# Nanobody design against a Polynucleobacter HicB-like antitoxin

Target, the HicB-like antitoxin of toxin-antitoxin system domain-containing protein from Polynucleobacter: MIQYPATLMRDGDYILVTFKDVPEAITFGETEKDALEKAVEALETALSFYVEANKDFPRPSIMTSGEKMVCVLETNIYSIRQAQNSS

Starting nanobody (VHH), numbered sequentially along the chain: QVQLVESGGGLVQAGGSLKVSCAASGRSISGFILAWFRQAPGKEREFVSGIVADSYTQYADSVKGRFTISRDNTKNTVSLQMDSLKPEDTAVYYCAATSRSFIVGFREELFDYWGQGTQVTVSS

Computed backbone of the complex, before any changes:
């Protein structure tokens, strides 16, 4: 299990979720709960590209005030890569 | 199912401006992630600009400060205002969309729907 701090901000009727350690992963939802649930998939997908490129995952920063931790499982990340490589 | 059709391309002199638009049909694009890509002759297609949620935008470094992406969910359109155009902006411009609620660096493989493109030519 690996965790990254997430920042949430309102953008119109949406809650946007970004990650300071994985800035390429951007997600949103209509509620905070919905956006955070989708953030798991966003992280898994982003980290699967690190696997594809043979890169180490970004080092998680320490959570600061106002941030929330989002947890992902390494097995889920590798499963995405296997599905993407299958025909 | 979403169909995307670009329009507004054409010939413009360097330093000029042009606006390209993308009309969507089949479904409302409200809640979609939208982007513009471009492909110059003999080059790979590259990201230009994208918009997430309502107003969260990203731009390729080569176009920052010159291009502006916008969406109009009522008209079901996404547009790209291109100012201070350069000959190196010459390309076919494609709009792209996904109903995913996330993106990872605006990678092409994350977009499900693509238009056929509109040609923009910038003369020196």
């Amino acid at each position: 299990m690996i965790q990254y701090p997430a920042t949430l901000m309102r953008d119109g009727d949406y809650i946007l979720v970004t990650f300071k350690d994985v800035p390429e992963a951007i997600t949103f939802g209509e509620t905070e709960k919905d956006a955070l649930e989708k953030a798991v998939e966003a992280l898994e997908t982003a980290l699967s590209f690190y696997v594809e490129a043979n890169k180490d995952f970004p080092r998680p920063s320490i959570m600061t005030s106002g941030e929330k931790m989002v947890c992902v499982l390494e097995t889920n990340i590798y499963s995405i890569r296997q599905a993407q490589n299958s025909s | 199912q979403v169909q995307l059709v670009e329009s507004g391309g054409g010939l413009v002199q360097a330093g000029g401006s042009l606006k390209v638009s993308c009309a969507a049909s089949g479904r409302s694009i409200s809640g979609f992630i939208l982007a513009w890509f471009r492909q110059a002759p003999g080059k790979e297609r590259e990201f230009v600009s994208g918009i997430v949620a309502d107003s969260y935008t990203q731009y390729a470094d080569s176009v920052k400060g010159r291009f502006t992406i916008s969406r109009d969910n009522t008209k079901n359109t996404v547009s790209l205002q291109m100012d201070s155009l350069k000959p190196e902006d010459t390309a076919v411009y494609y709009c792209a969309a996904t109903s995913r609620s996330f993106i990872v660096g605006f990678r092409e493989e994350l977009f499900d729907y693509w238009g056929q493109g509109t040609q923009v030519t910038v003369s020196s």

Binding was never measured; all structures and outcomes here are computed predictions.

Trial 1. The predicted outcome of F32V was an improvement, and the variant became the current lead. Neither side chain at this CDR1 position made a steady contact with the target. Elsewhere, binder I103 stopped packing against target I26, and binder E109 came near the like-charged target E52. These changes did not explain the gain.

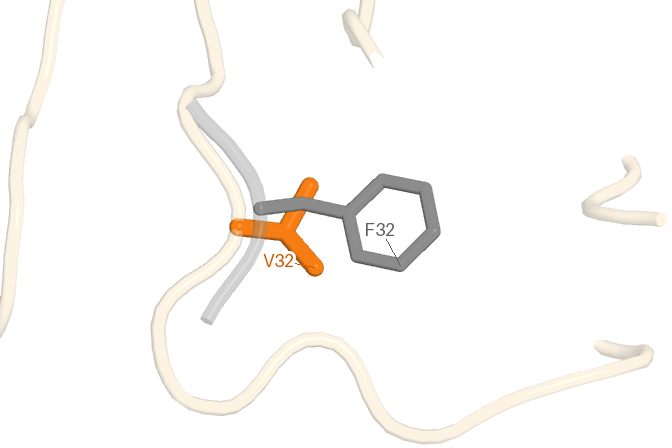
F32V, with the old side chain gray and the new one orange; target residues, blue in the close-ups, are too distant to appear here. Only one of the repeated predictions is pictured each time, with dashes for its possible hydrogen bonds; the text follows the consensus of the predictions, so the two can differ.

Trial 2. G31F/R107F was a likely setback and was dropped. In CDR1, G31 had made a backbone hydrogen bond to target Y14, and in CDR3, R107 had rested against the target's helical F49. Neither phenylalanine found a steady partner. Binder V32 gained packing against target Y14 and F28, while binder V52 and A53 lost theirs with F28. The loss could not be assigned to either mutation alone.

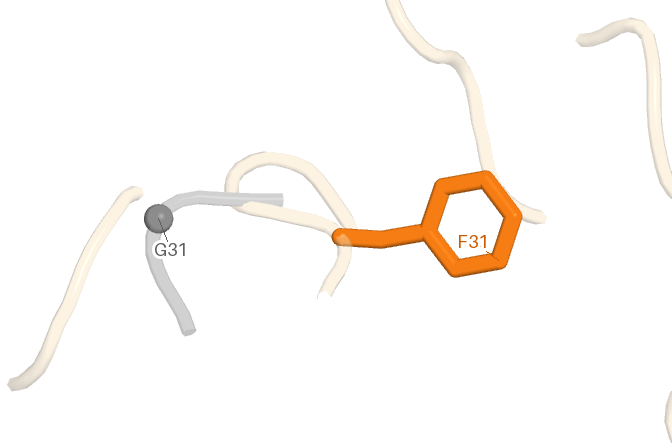
G31F, with the old binder laid onto the new pose and no target residue near enough to draw.

Trial 3. Following G31N/S101I, the binder was predicted to bind far more weakly, so the current lead stood. N31 only grazed target Y14 and F28, without glycine's bond to Y14. In CDR3, I101 kept serine's contacts with target T27 and K38 but lost the backbone-to-backbone hydrogen bond with F28. The bulkier side chain may have disturbed pairing with that target strand, though its effect was not isolated.

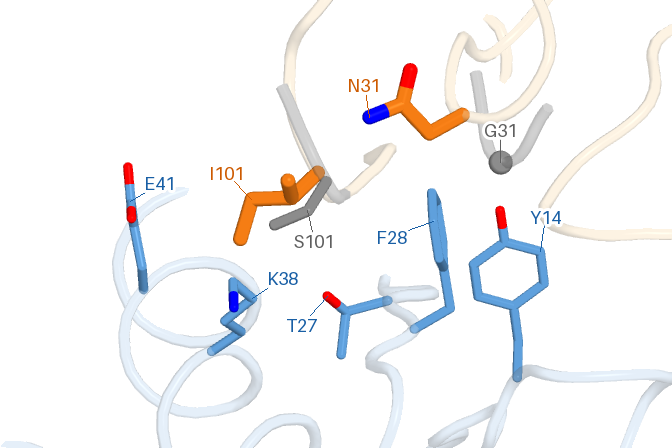
G31N/S101I with target Y14, T27, F28, K38 and E41.

Trial 4. With S30I/Y56N, the binder was expected to bind about as strongly, and the pair was not kept. In CDR1, I30 gave up serine's hydrogen bond to target Y14. In CDR2, N56 retained the backbone bond to target D11 and packing against L16 but no longer reached I26, which binder I103 now lay against. Neither lost contact appeared essential here.

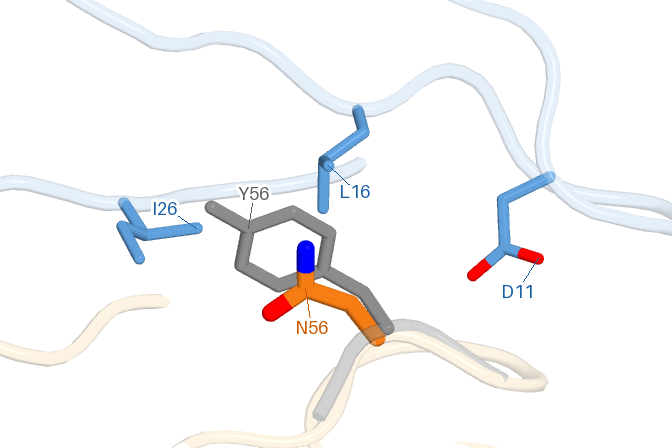
Y56N with target D11, L16 and I26.

Trial 5. The V32F/A53G variant was predicted to bind worse and was set aside. Position 32 again had no steady contact. In CDR2, A53 had packed against target Y14 and F28, which glycine only brushed, and binder Y56 lost its backbone bond to target D11. Removing a methyl group from those aromatic rings may have hurt, but so may undoing the helpful F32V.

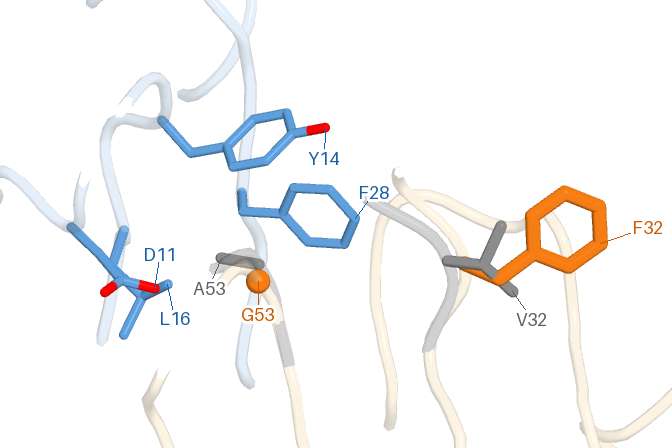
V32F/A53G with target D11, Y14, L16 and F28.

Trial 6. The computed effect of V52S on target engagement was a loss, so valine stayed. This CDR2 side chain had packed against target F28, whereas serine made only glancing contact with F28 and D11. Binder G31 also lost its bond to target Y14. A small polar residue probably covered this hydrophobic strand surface less well.

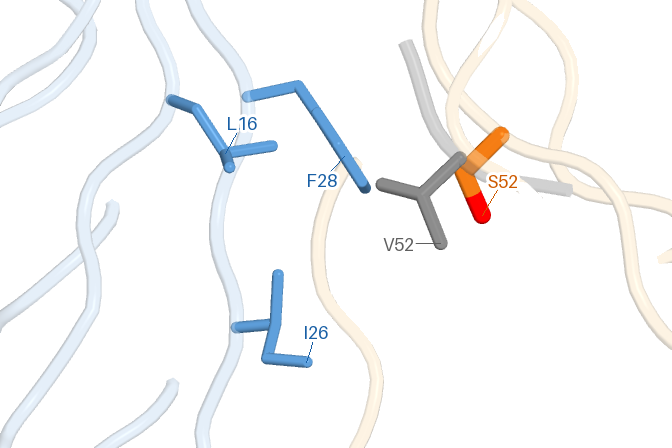
V52S with target L16, I26 and F28.

Trial 7. S30Y was likely a wash and was not adopted. Tyrosine exchanged serine's hydrogen bond to target Y14 for one to D13 and lay against both residues, while binder G31 lost its backbone bond to Y14. The gains and losses may have offset each other.

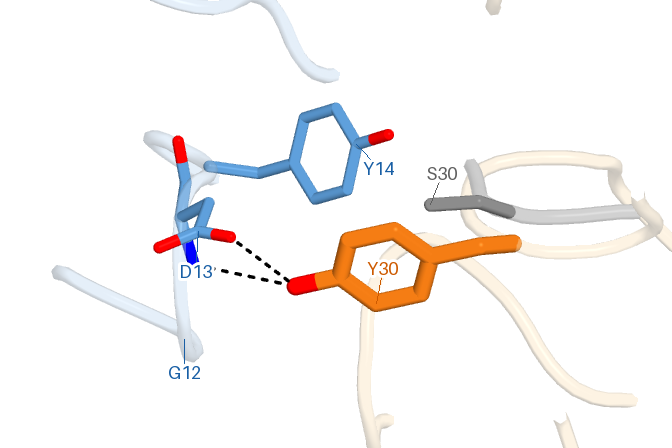
S30Y with target G12, D13 and Y14.

Trial 8. Following S30V/S55N, modelled binding was about as strong as before, and the current lead was unchanged. Valine could not supply serine's hydrogen bond to target Y14. In CDR2, N55 kept the backbone bond to target D11 but lost the side-chain one. Such polar contacts may be worth little when water can replace them.

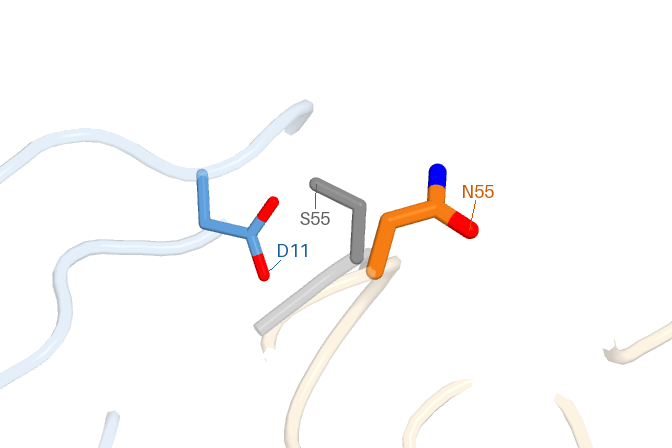
S55N with target D11.

Trial 9. With S30H, the binder was predicted to bind about as strongly, so serine stayed. Histidine preserved the hydrogen bond to target Y14, packed against that residue and added a bond to target D13. The richer contacts brought no evident benefit, suggesting that position 30 contributed little.

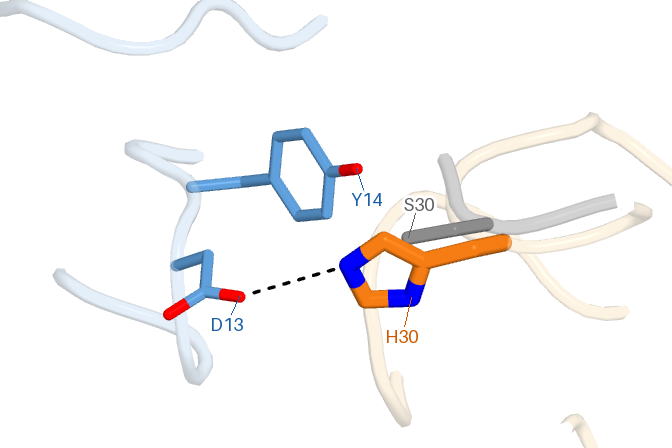
S30H with target D13 and Y14.

Trial 10. The Q58K/I103T variant was predicted to bind better and became the current lead. In CDR2, Q58 had only skimmed target I26, whereas lysine packed against it, plausibly through its long aliphatic stem. In CDR3, T103 kept isoleucine's backbone pairing with I26, as suits another β-branched, strand-favoring residue. Binder E109 was also no longer close to target E52, perhaps easing repulsion. Neither mutation was tested alone.

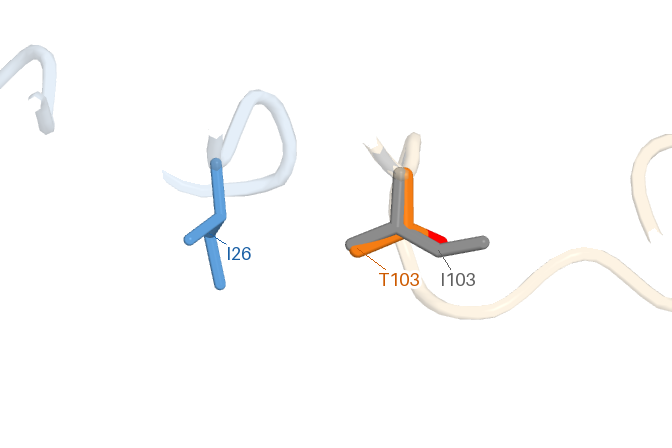
I103T with target I26.

Trial 11. The predicted outcome of Y56F was essentially no change, and tyrosine was retained. Phenylalanine made the same backbone bond to target D11 and the same packing against the target's strand residues L16 and I26. The tyrosine hydroxyl therefore seemed dispensable.

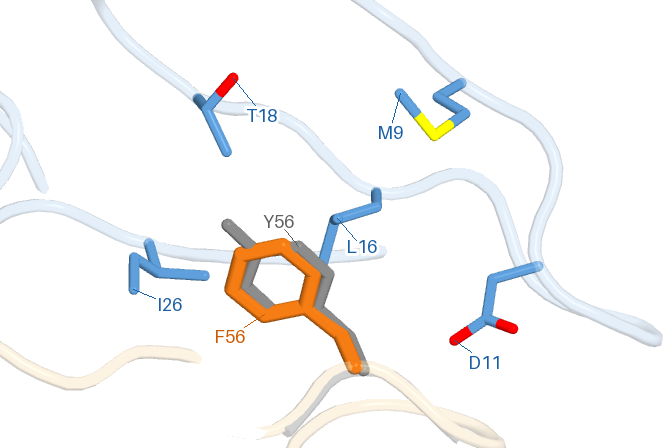
Y56F with target M9, D11, L16, T18 and I26.

Trial 12. S30M was likely neutral and was not carried forward. Methionine lost serine's hydrogen bond to target Y14 and made only light contact there. This fitted the tolerance that position 30 had shown for aliphatic and aromatic replacements alike.

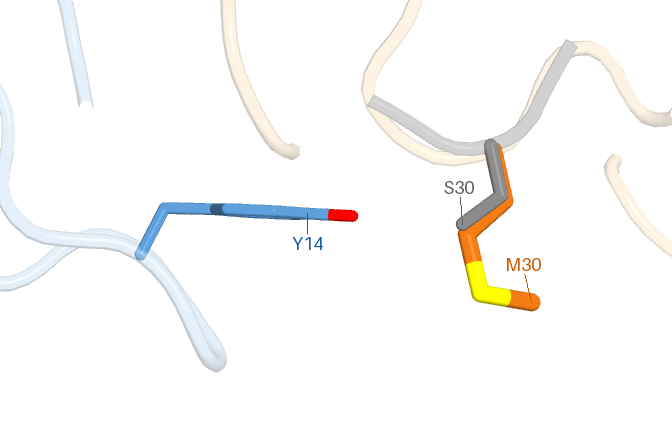
S30M with target Y14.

Trial 13. Following Y56G/L110F, predicted binding was far weaker, and the pair was dropped. G56 lost tyrosine's packing against target L16 and I26 and its backbone bond to D11, while binder D54 came away from target G12. In CDR3, F110 lay against the target's helical T45 and F49, as leucine had. Glycine may have uncovered a hydrophobic patch and loosened CDR2, but the larger residue at 110 could also have contributed.

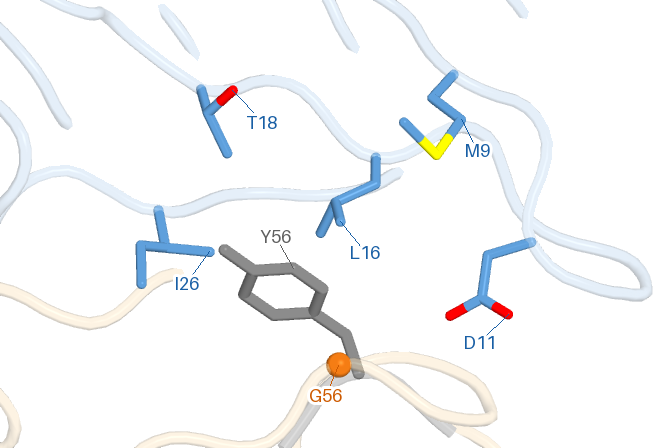
Y56G with target M9, D11, L16, T18 and I26.

Trial 14. With S55N alone, the binder was expected to bind about as strongly, and the current lead stood. This time asparagine reproduced serine's backbone and side-chain bonds to target D11. Binder D54 gained a hydrogen bond to the backbone of target D13 but traded one acidic neighbor, D11, for another, D13. Any repulsion was probably just relocated.

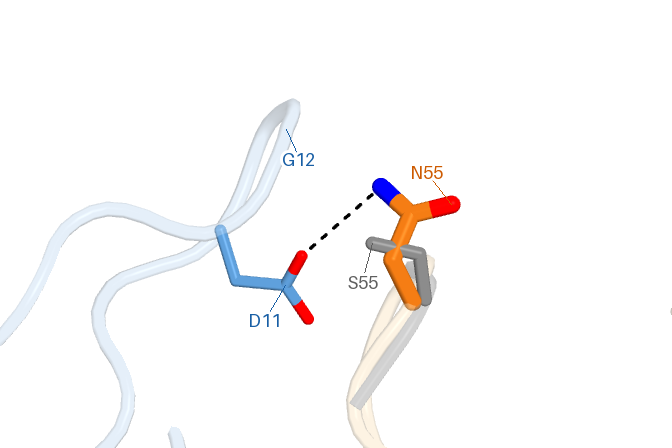
S55N with target D11 and G12.

Trial 15. The Y56I/F102L variant was predicted to bind far worse and was discarded. I56 still touched target L16 but lost I26 and the backbone bond to D11. In CDR3, F102 had spanned the target's strand residue T27 and helical E41, A42 and T45; leucine fell short of T45. Binder V52 and K58 also lost their packing against target I26. Poorer filling at either mutated site could have caused the drop.

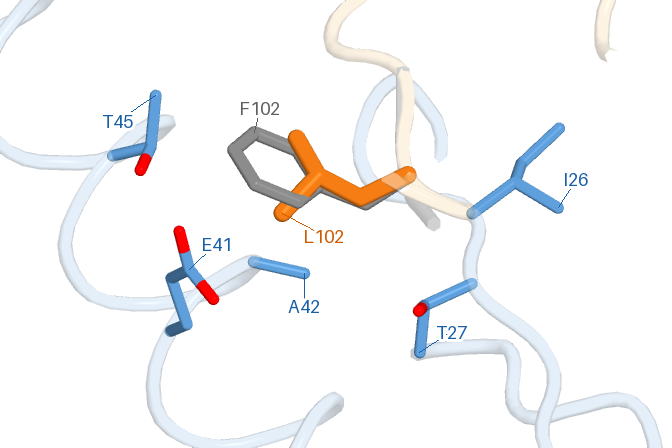
F102L with target I26, T27, E41, A42 and T45.

Trial 16. The modelled outcome of Y56R/L110F was a loss, so neither mutation was kept. R56 held on to target D11 and L16 but not I26, F110 retained leucine's partners, and binder S101 lost its backbone bond to target T27. N56 had given up I26 without a net penalty in trial 4, so that contact alone was an unconvincing explanation. Arginine's charge or size, or the bulk of F110, may have mattered.

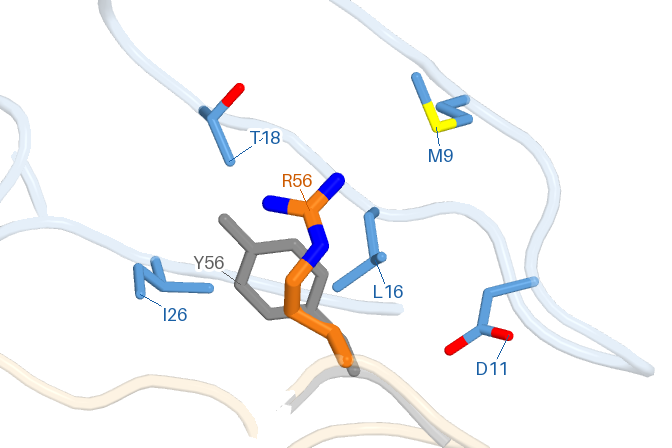
Y56R with target M9, D11, L16, T18 and I26.

Trial 17. G31S/S101T was a likely improvement and became the current lead. S31 had no steady contact, forfeiting glycine's bond to target Y14. T101 lost the backbone bond to target T27 but still packed against F28 and K38 and, unlike I101 in trial 3, kept the backbone pairing with F28. Binder I29 settled against target F28, and binder V32 against Y14 and F28, while CDR2 lost packing against F28 and D11. Closer CDR1 packing may have helped, but a similar shift accompanied the loss in trial 2, so the contacts explained this joint gain only partly.

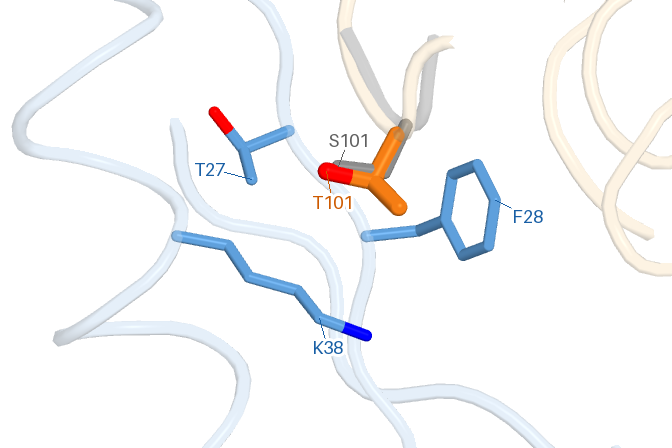
S101T with target T27, F28 and K38.

The best design overall carried G31S/F32V/Q58K/S101T/I103T. It was predicted to bind far better than the starting nanobody, and its interface was modelled with confidence.

Final sequence: QVQLVESGGGLVQAGGSLKVSCAASGRSISSVILAWFRQAPGKEREFVSGIVADSYTKYADSVKGRFTISRDNTKNTVSLQMDSLKPEDTAVYYCAATSRTFTVGFREELFDYWGQGTQVTVSS

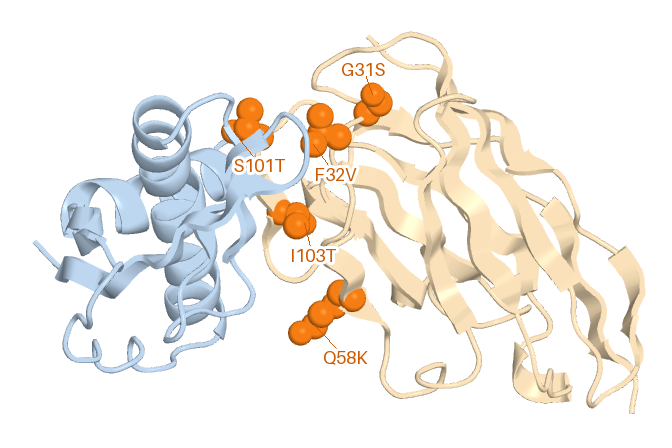
The final complex, with the target pale blue, the binder pale orange and the side chains that differ from the start as orange spheres.

The predictions favored a CDR3 that paired its backbone with the target's, through binder T101, T103 and G105 against target F28, I26 and E24, respectively. Threonine suited 101 and 103, although each arrived with a partner mutation. Hydrophobic binder residues F102, V104 and L110 covered the target's helical surface from E41 to F49, with binder R107 and E109 also against F49.

On the target's strands, the predictions favored compact nonpolar side chains: binder I29, V32, I33, V52 and A53 around target Y14, I26 and F28. Tyrosine or phenylalanine at binder position 56 covered target L16 and I26, and asparagine was tolerated in one pair. Binder position 30 accepted every replacement tried, and 55 took serine or asparagine, so extra hydrogen bonds there seemed to offer little.

The clearest change to avoid was serine at binder position 52. Phenylalanine or asparagine at 31, glycine at 53, glycine, isoleucine or arginine at 56, isoleucine at 101, leucine at 102, and phenylalanine at 107 or 110 appeared only in pairs predicted to bind worse, leaving their individual costs uncertain.